# A nanobody against an actinomycete THUMP-like domain

The target was a THUMP-like domain-containing protein from Actinomycetes, possibly a single domain of a longer chain. The binder was a 125-residue nanobody (VHH), and both chains were numbered sequentially, without an antibody numbering scheme.

Target sequence: MAQREARLPWARRFVVTEAMPFNVKRLRAALRDRGVGRLTVKKRGVSIEPDQLRRQLRLKGDASATCVLTRAGSTQVALLVSGP

Starting nanobody: EVQLLESGGGLVQPGGSLRLSCAASGRTSGMLSLGWFRQAPGKGREFVATISIISGNPYYGDSVKGRFTISRDNSKNTAYLQMNSLRAEDTAVYYCAALVLEVLDDGGEQVTFYWGQGTQVTVSS

In silico complex, binder last:
């Protein structure tokens, strides 16, 4: 909490809590295991459409999460993050 | 900056077992996961398994679920892939892969895979 500098209006530090090669079925399972029903999708270096992805995930639950979709070389990866 | 030392592999009959290991060294503080991809002749690289260094959660490719088990040692720098009930279609070069979060010179962040040299697994009667 304190290390995130949440009081600064432009603080944007993320803590990675999970990482996996991107696959819709795999991401769905991980989010459902966490009870996630609301997902914020951020992306960098990939052409995945966030609204389409959220429809494919068909999430149910009371929790919220943020997912970062990116690329490591030729492999798309999904990171689950927390904070700021 | 991350070096991967692989061991295991070899020739085995269908139904047999092998265990691969991969030890990461160097700048491992940003390492997010450790695991394997494989490449059979004439095919692209296929995800096999990874274990999150952060959570300890394993993730598997569909073709190996139920037969392969990935684990890590207490240091979190070494992963093991137990391959059971091996089939001819498991024949491939298996590459250890480390996913590492890196901080760039401008303060930005990216994720990068580091790869081992690969080890041959051959399943043949």
């Amino acid at each position: 909490m304190a290390q995130r500098e949440a009081r600064l209006p432009w603080a944007r530090r993320f803590v990675v809590t999970e990482a996996m090669p991107f696959n819709v079925k795999r991401l769905r399972a991980a989010l459902r295991d966490r009870g996630v029903g609301r997902l914020t999708v951020k992306k960098r270096g990939v052409s995945i459409e966030p609204d389409q992805l959220r429809r494919q995930l068909r999430l149910k639950g009371d929790a919220s999460a943020t997912c970062v979709l990116t690329r490591a070389g030729s492999t798309q990866v999904a990171l689950l993050v927390s904070g700021p | 900056e991350v070096q991967l030392l692989e061991s295991g592999g070899g020739l085995v009959q269908p139904g047999g077992s092998l265990r691969l290991s991969c030890a990461a060294s160097g700048r491992t503080s940003g390492m997010l996961s450790l695991g394997w991809f494989r490449q059979a002749p004439g095919k692209g690289r296929e995800f096999v398994a990874t274990i999150s260094i952060i959570s300890g959660n394993p993730y598997y490719g569909d073709s190996v679920k139920g037969r392969f088990t990935i684990s890590r040692d207490n240091s979190k720098n070494t992963a093991y892939l137990q391959m059971n009930s091996l089939r001819a279609e498991d024949t491939a070069v298996y590459y250890c892969a480390a996913l590492v979060l890196e901080v760039l010179d401008d303060g930005g962040e990216q994720v990068t895979f580091y790869w081992g040299q690969g080890t041959q697994v051959t399943v043949s009667s």

The site lay across several target strands and a neighbouring helix. At the outset, the nanobody's CDR2 gathered around target Glu18, CDR1 touched target Val16 and Ala19, and CDR3 rested on target Ala72, Thr75 and Val77. Framework residues reached target Pro21, Arg26 and Thr75.

All structures and outcomes here were computed, and no affinity was measured. Each trial made substitutions in the template, meaning the best nanobody so far, and was judged against it.

## CDR2 and CDR3 across the target strands

Trial 1 was p.Tyr59Ile + p.Val111Ile. Tyr59 in CDR2 had hydrogen-bonded to target Glu18 and packed against it, Met20 and Arg26, while Val111 in CDR3 had only grazed the target around Ala72. Predicted affinity fell, and the template stayed. In a shifted pose, Ile111 met target Ala72 and Leu79, but Ile59 kept only Met20 and Arg26, and the nanobody's Ser52 also lost its bond to Glu18. Weaker bonding to that glutamate was a plausible cause, although the substitutions were not separated.

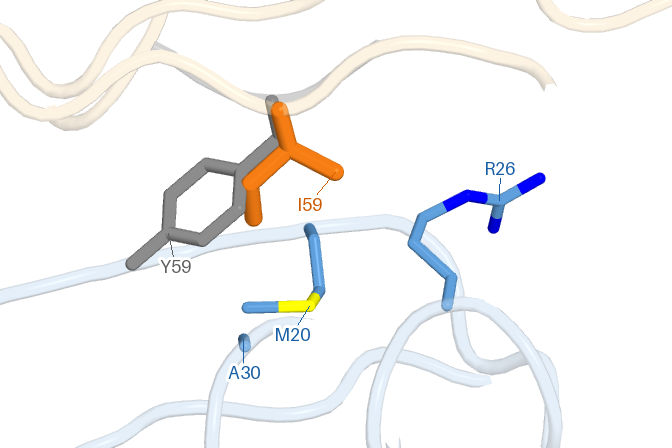
The p.Tyr59Ile site with target Met20, Arg26 and Ala30, showing the old side chain in gray, the new one in orange and target residues in blue. In every panel, a dashed line is a polar contact in that particular model; some don't hold up in repeat predictions, and the text doesn't count them.

Trial 2, p.Leu104Gly, removed a CDR3 side chain with no steady hold on the target. The predicted effect was neutral, and the substitution was not kept. Gly104 made no lasting contact either, and although the pose moved, the leucine appeared dispensable.

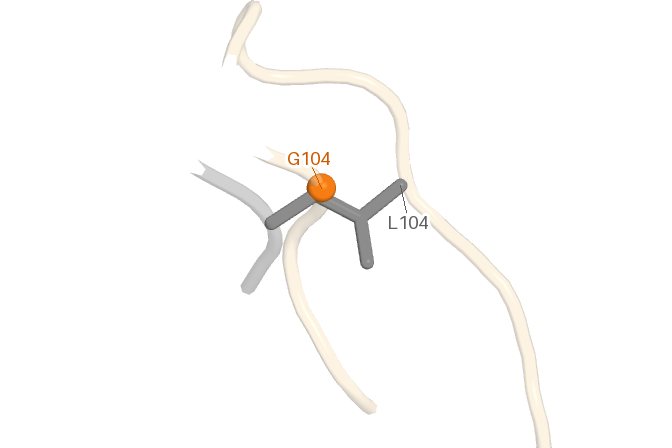
The p.Leu104Gly site, with no target residue near enough to draw.

In trial 3, p.Phe113Gly removed the CDR3 ring that lay against target Ala72, Thr75 and Val77. The variant was less likely to bind, by the model, and was dropped. Gly113 formed a backbone-to-backbone hydrogen bond with target Gln3, which apparently could not replace the lost nonpolar packing.

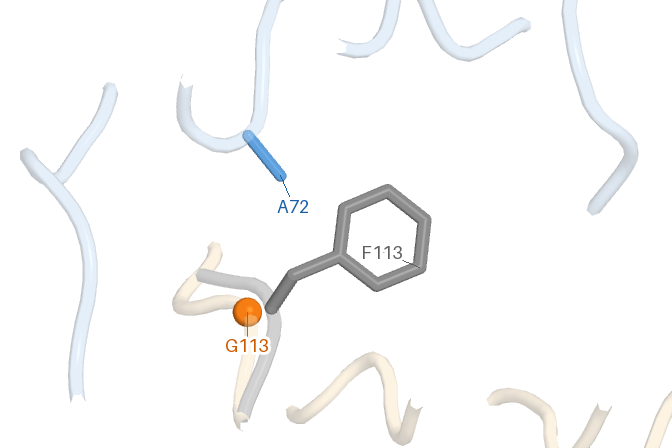
The p.Phe113Gly site with target Ala72.

Trial 4 tested p.Ser52Leu, at a CDR2 serine that hydrogen-bonded to target Glu18. Predicted affinity fell sharply, leaving the template in place. No reliable pose emerged. Leucine is larger than serine and has no hydroxyl, so it may have crowded the glutamate while depriving it of a partner.

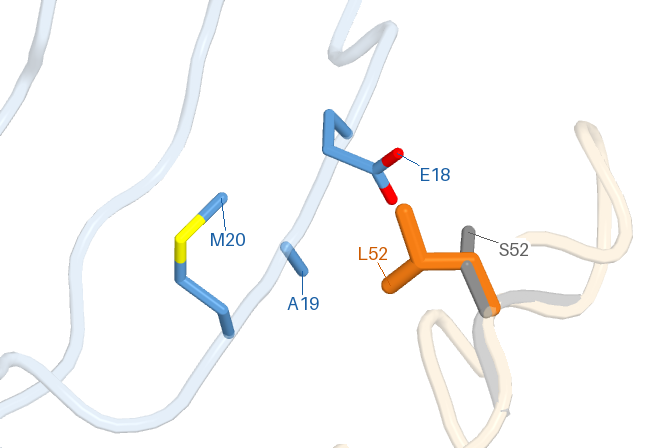
The p.Ser52Leu site with target Glu18, Ala19 and Met20.

Trial 5 combined p.Leu99Phe + p.Phe113Tyr in CDR3. Both original residues had touched target Val77, and Phe113 also Ala72 and Thr75. The predicted effect was strongly negative, and the pair was discarded. Tyr113 kept the same partners, and Phe99 added target Ala19 to Val77. These contacts did not explain the decline, though extra bulk around the valine was a possibility.

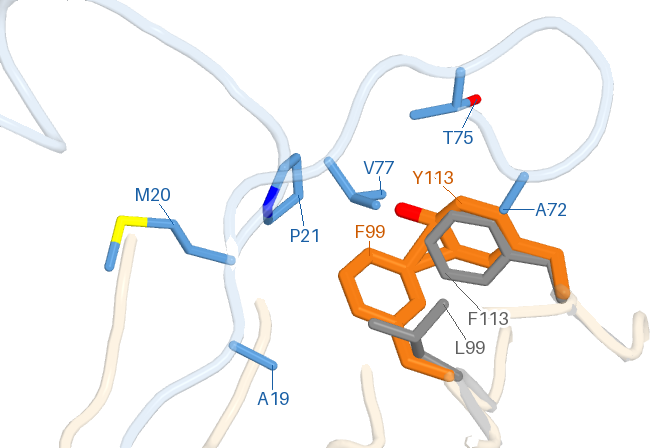
The p.Leu99Phe + p.Phe113Tyr sites with target Ala19, Ala72, Thr75 and Val77.

## The edge of CDR2 and the CDR3 loop

Trial 6 was p.Asn57Lys + p.Asp105Tyr. Asn57 in CDR2 had hydrogen-bonded to target Glu18, whereas Asp105 in CDR3 had no stable target partner. Predicted affinity rose, and both substitutions entered the template. Lys57 only brushed Glu18, and Tyr105 found no steady contact. A positive charge near the glutamate, or the removal of a negative one from CDR3, might have helped, but neither could be credited alone.

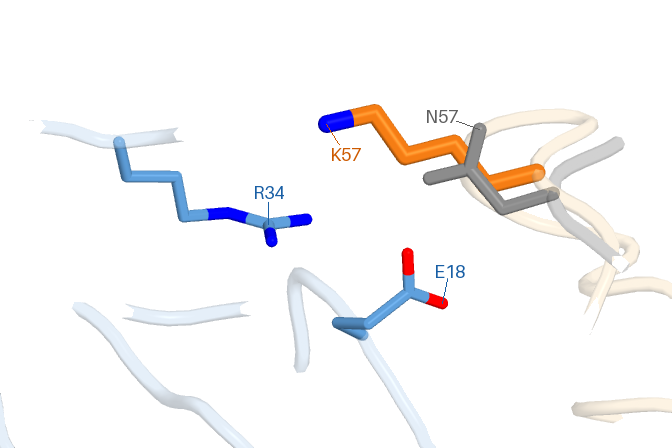
The p.Asn57Lys site with target Glu18 and Arg34.

In trial 7, p.Glu109Tyr replaced a CDR3 residue whose backbone hydrogen-bonded to target Arg44. By the model, this nanobody was more likely to bind, and it became the template. Tyr109 preserved the backbone bond and added packing against target Phe14 and Arg44. An aromatic ring can lie against both a phenyl group and an arginine side chain, which probably suited this patch better than a carboxylate did.

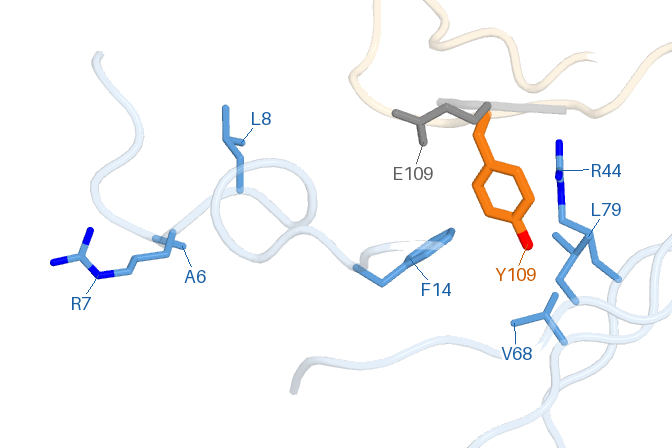
The p.Glu109Tyr site with target Ala6, Phe14 and Arg44.

Trial 8 introduced p.Val111Ala + p.Phe113Glu. In the template, both CDR3 residues leaned on target Ala72, and Phe113 also on Thr75. A steep fall in predicted affinity followed, so neither was retained. The pose shifted, Ala111 hardly reached the target, and Glu113 touched Ala72 and hydrogen-bonded to Thr75. Trading nonpolar cover for a short side chain and a charge probably cost more than that bond returned.

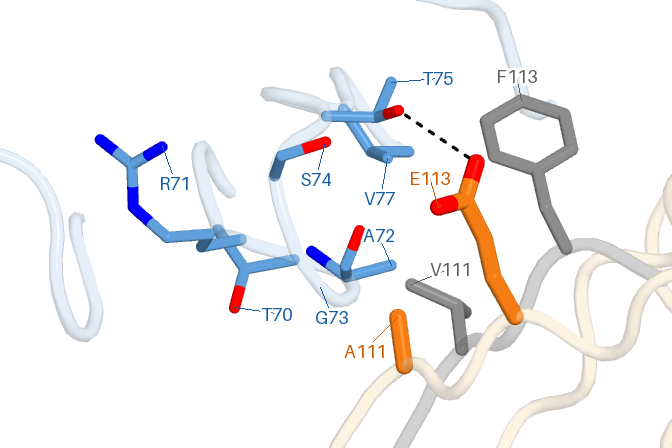
The p.Val111Ala + p.Phe113Glu sites with target Thr70, Arg71, Ala72 and Thr75.

Trial 9, p.Asp106Glu, lengthened an acidic CDR3 residue that had no persistent target contact. Predicted affinity was essentially unchanged, as was the template. Glu106 also stayed free of the target, as might be expected for so conservative an exchange. Elsewhere, the nanobody's Met31, Leu32 and Leu101 picked up target Arg4 without evident benefit.

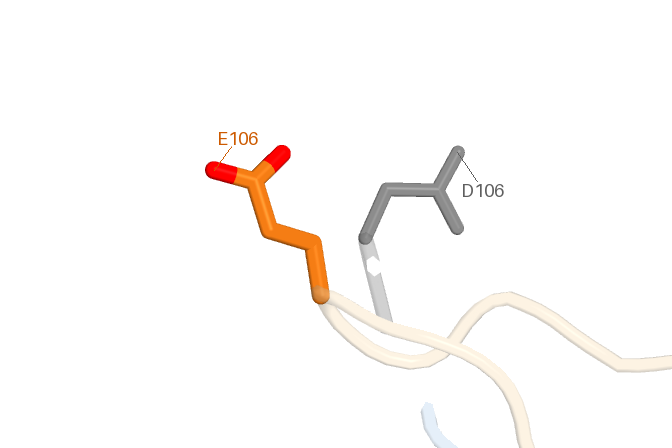
The p.Asp106Glu site, with no target residue within drawing range.

Trial 10 paired p.Leu104Gly + p.Phe113Tyr. Leu104 had lacked a steady partner, and Phe113 had rested on target Ala72 and Thr75. The predicted effect was positive, and both substitutions were carried forward. Tyr113 held the same contacts and Gly104 made none, but the nanobody's Leu101 now reached target Arg4, and Tyr109 reached target Ala6. The loop may have settled more favorably, though neither substitution was tested alone on this template. The tolerance of Tyr113 here also suggested that Phe99 had been the problem in trial 5.

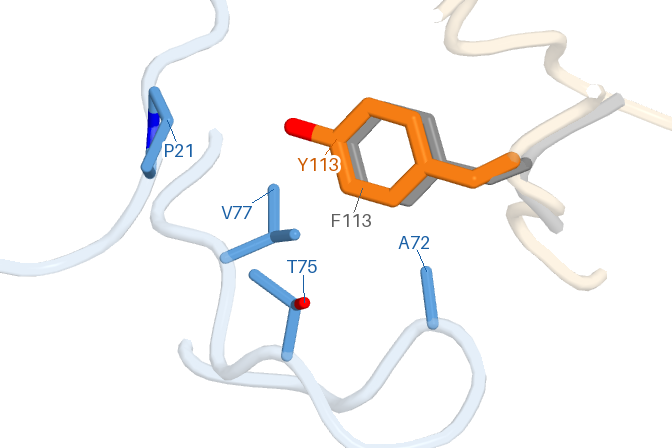
The p.Phe113Tyr site with target Pro21, Ala72, Thr75 and Val77.

## Around target Val16, Glu18 and Arg26

Trial 11 was p.Tyr59Arg + p.Leu101Val. Tyr59 had hydrogen-bonded to target Glu18 and lain against it, Met20 and Arg26, while Leu101 in CDR3 had touched target Arg4. The variant was much less likely to bind, by the model, and was set aside. It could not be placed on the target with confidence. Arginine would remove the ring and bring a like charge toward Arg26, but the shorter Val101 may also have contributed.

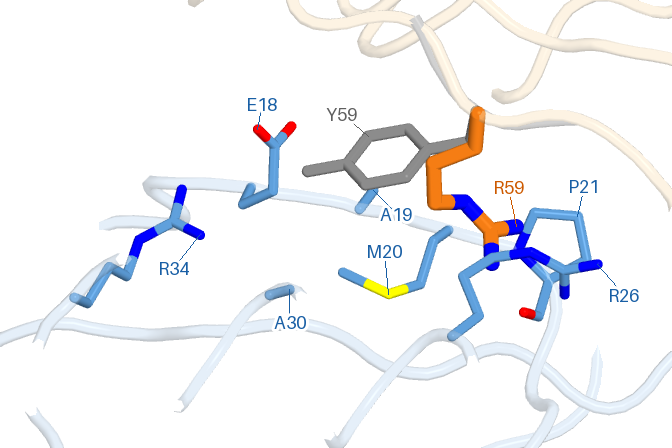
The p.Tyr59Arg site with target Glu18, Met20 and Arg26.

Trial 12 made p.Leu32Asn + p.Ile54Pro. Leu32 in CDR1 had covered target Val16 and Ala19, and Ile54 in CDR2 had covered Val16, Thr17 and Glu18. Predicted affinity dropped heavily, and the template stood. Again there was no dependable pose. Asparagine would put a polar group on a nonpolar patch, and proline could distort CDR2, so either might have been responsible.

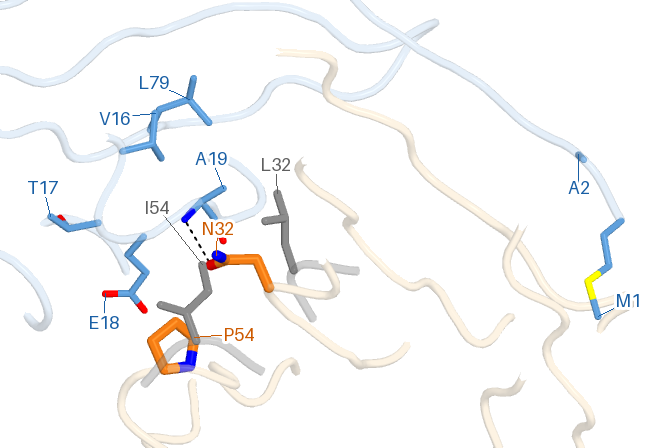
The p.Leu32Asn + p.Ile54Pro sites with target Val16, Thr17, Glu18 and Ala19.

In trial 13, p.Ser52Asn + p.Lys57Asn changed the serine bonded to target Glu18 and the lysine that skimmed target Glu18 and Asp33. The predicted effect was negligible, and the pair was not adopted. Both asparagines packed against Glu18 and Asn57 hydrogen-bonded to it, while the nanobody's Ile54 lost its hold on the target strand. The gains and losses may have cancelled.

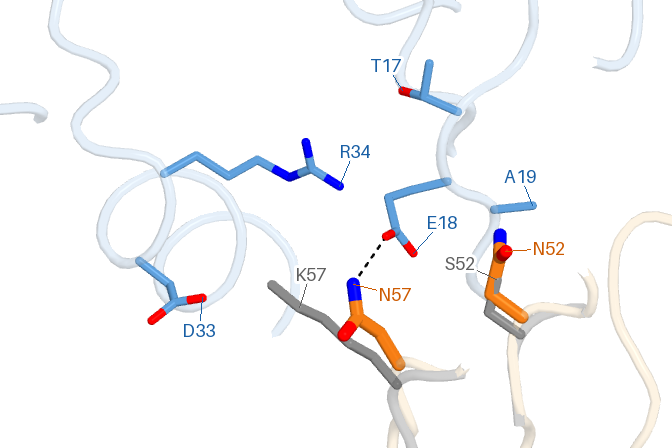
The p.Ser52Asn + p.Lys57Asn sites with target Thr17, Glu18, Ala19 and Asp33.

## The Ala72 patch and the CDR loops

Trial 14, p.Tyr113Leu, exchanged the ring on target Ala72 and Thr75 for a branched aliphatic side chain. The predicted effect was negative, so Tyr113 remained. Leu113 touched the same residues, and contacts alone did not account for the difference. Together with the glycine and glutamate variants, it suggested that this patch preferred a broad aromatic face.

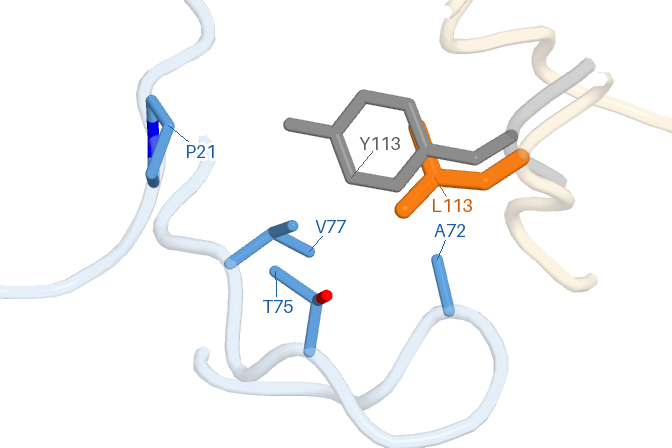
The p.Tyr113Leu site with target Pro21, Ala72, Thr75 and Val77.

Trial 15 joined p.Lys57Asn + p.Gly107Asp. Lys57 had been in faint contact with target Glu18 and Asp33, and Gly107 in CDR3 with target Ala6 and Arg7. Predicted affinity declined, and the template was kept. Asn57 hydrogen-bonded to Glu18, Asp107 grazed target Pro9 and Arg12, and the nanobody's Ile54 came away from Glu18. Both substitutions made the nanobody more negative, which may have mattered, but their shares were unresolved.

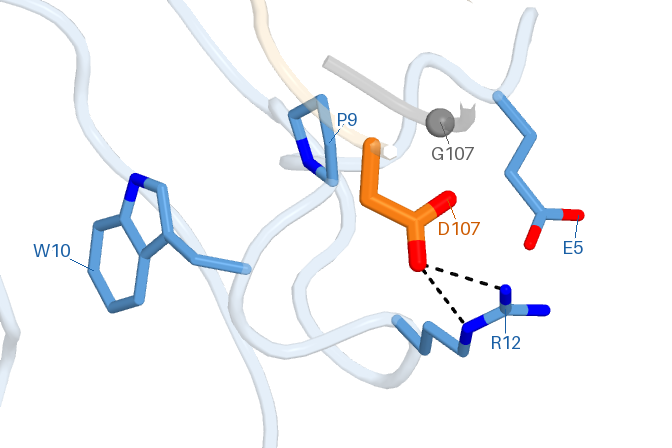
The p.Gly107Asp site with target Glu5, Pro9, Trp10 and Arg12.

## CDR2 position 52 and the tip of CDR3

Trial 16 tested p.Ser52Asn alone, replacing the hydroxyl bonded to target Glu18. By the model, binding was about as likely as before, and Ser52 stayed. Asn52 packed against Glu18 and hydrogen-bonded to the backbone of target Ala19, while the nanobody's Ile54 lost target Val16 and Thr17. A small neutral amide seemed to fit, at some expense to neighbouring packing.

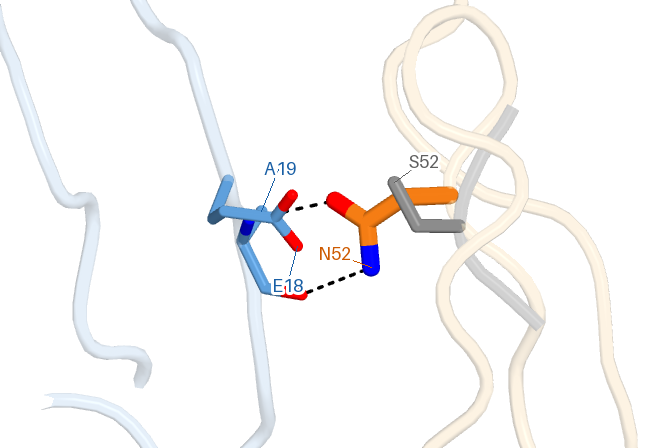
The p.Ser52Asn site with target Glu18 and Ala19.

Trial 17 was p.Ser52Asn + p.Gly107Asp, altering the serine bonded to target Glu18 and the glycine that brushed target Ala6 and Arg7. Predicted affinity held level, and the template did not change. Asn52 behaved as in trial 16, Asp107 settled against target Pro9, and the nanobody's Ile54 lost its strand contacts. Aspartate at 107 thus appeared harmless here, which hinted that losing Lys57 had mattered in trial 15, although that loss had been tolerated alongside Asn52.

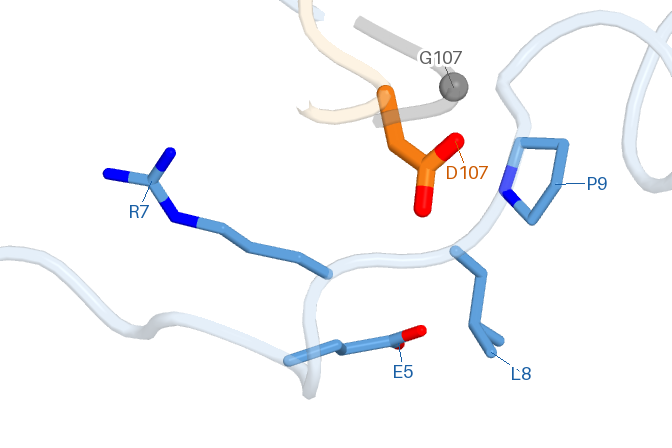
The p.Gly107Asp site with target Glu5, Arg7, Leu8 and Pro9.

In trial 18, p.Ser52Asp put a carboxylate in place of the hydroxyl bonded to target Glu18. The predicted effect was severely negative, and the variant was dropped. Asp52 made the same contacts as Asn52, packing on Glu18 and bonding to the target Ala19 backbone. Since the two side chains are nearly the same shape, repulsion from the glutamate was the likeliest explanation.

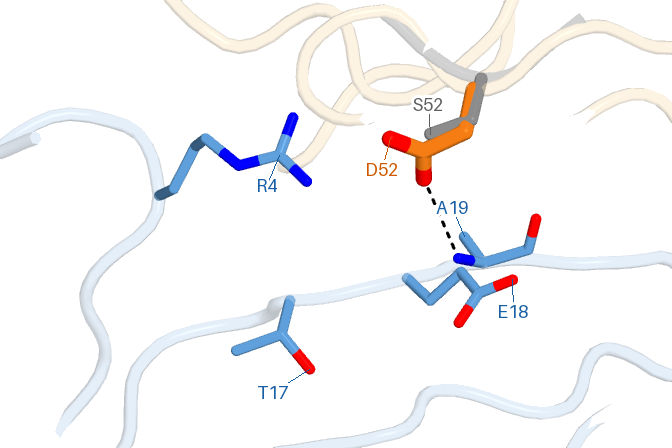
The p.Ser52Asp site with target Arg4, Thr17, Glu18 and Ala19.

Trial 19, p.Ser52Arg, placed a long, basic side chain where serine had bonded to target Glu18. The nanobody became far less likely to bind, by the model, and Ser52 was retained. No trustworthy pose was found. Despite its complementary charge, arginine was probably too large for the space, as leucine may have been.

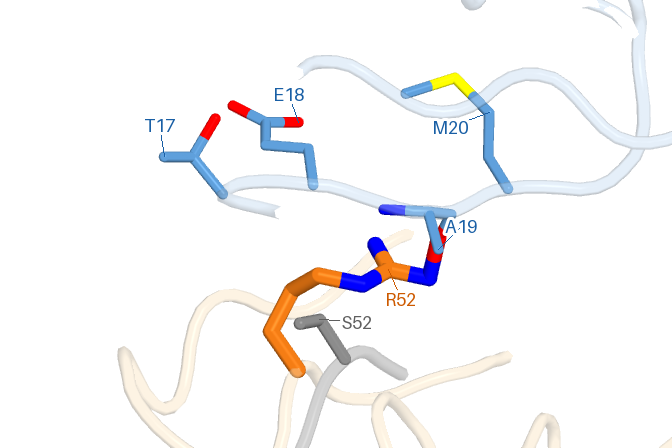
The p.Ser52Arg site with target Thr17, Glu18, Ala19 and Met20.

## What the predictions favored at this site

The best design overall was the template from trial 10, carrying p.Asn57Lys + p.Leu104Gly + p.Asp105Tyr + p.Glu109Tyr + p.Phe113Tyr. Its predicted affinity was far above that of the starting nanobody, and its interface was modelled with confidence.

Final nanobody: EVQLLESGGGLVQPGGSLRLSCAASGRTSGMLSLGWFRQAPGKGREFVATISIISGKPYYGDSVKGRFTISRDNSKNTAYLQMNSLRAEDTAVYYCAALVLEVGYDGGYQVTYYWGQGTQVTVSS

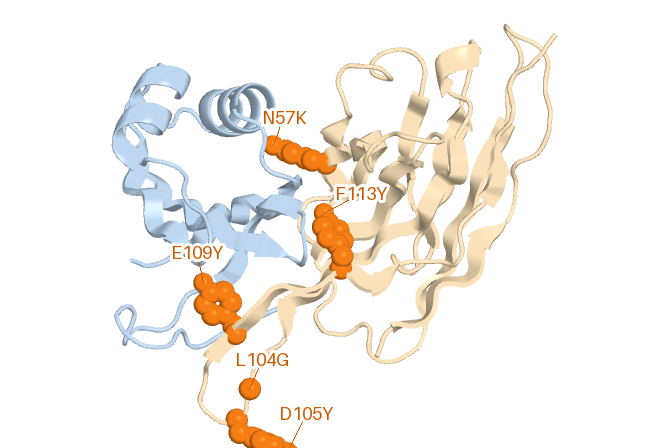
The whole final complex, with the target in pale blue, the nanobody in pale orange and side chains that differ from the start as orange spheres.

The predictions favored neutral hydrogen-bond donors around target Glu18, supplied by the nanobody's Ser52, Ser55 and Tyr59, with the Tyr59 ring also covering target Met20 and Arg26. Position 52 needed a small, uncharged polar side chain, either serine or asparagine. The nanobody's nonpolar Leu32 and Ile54 covered target Val16 and its neighbours, while framework Phe37 and Phe47 met target Thr75 and Pro21, respectively.

In CDR3, the predictions favored tyrosine at 109 against target Phe14 and Arg44, the clearest gain from a single substitution, and an aromatic ring at 113 over target Ala72 and Thr75. Leu99 and Val111 supplied moderate-sized nonpolar side chains beside it. Positions 104 to 107 made little steady contact and appeared more tolerant.

The choices to avoid were bulk or negative charge at 52 and loss of the ring at 113. On the weaker evidence of paired substitutions, the predictions also argued against replacing Tyr59, enlarging Leu99, or giving up the nonpolar packing of Leu32 and Ile54.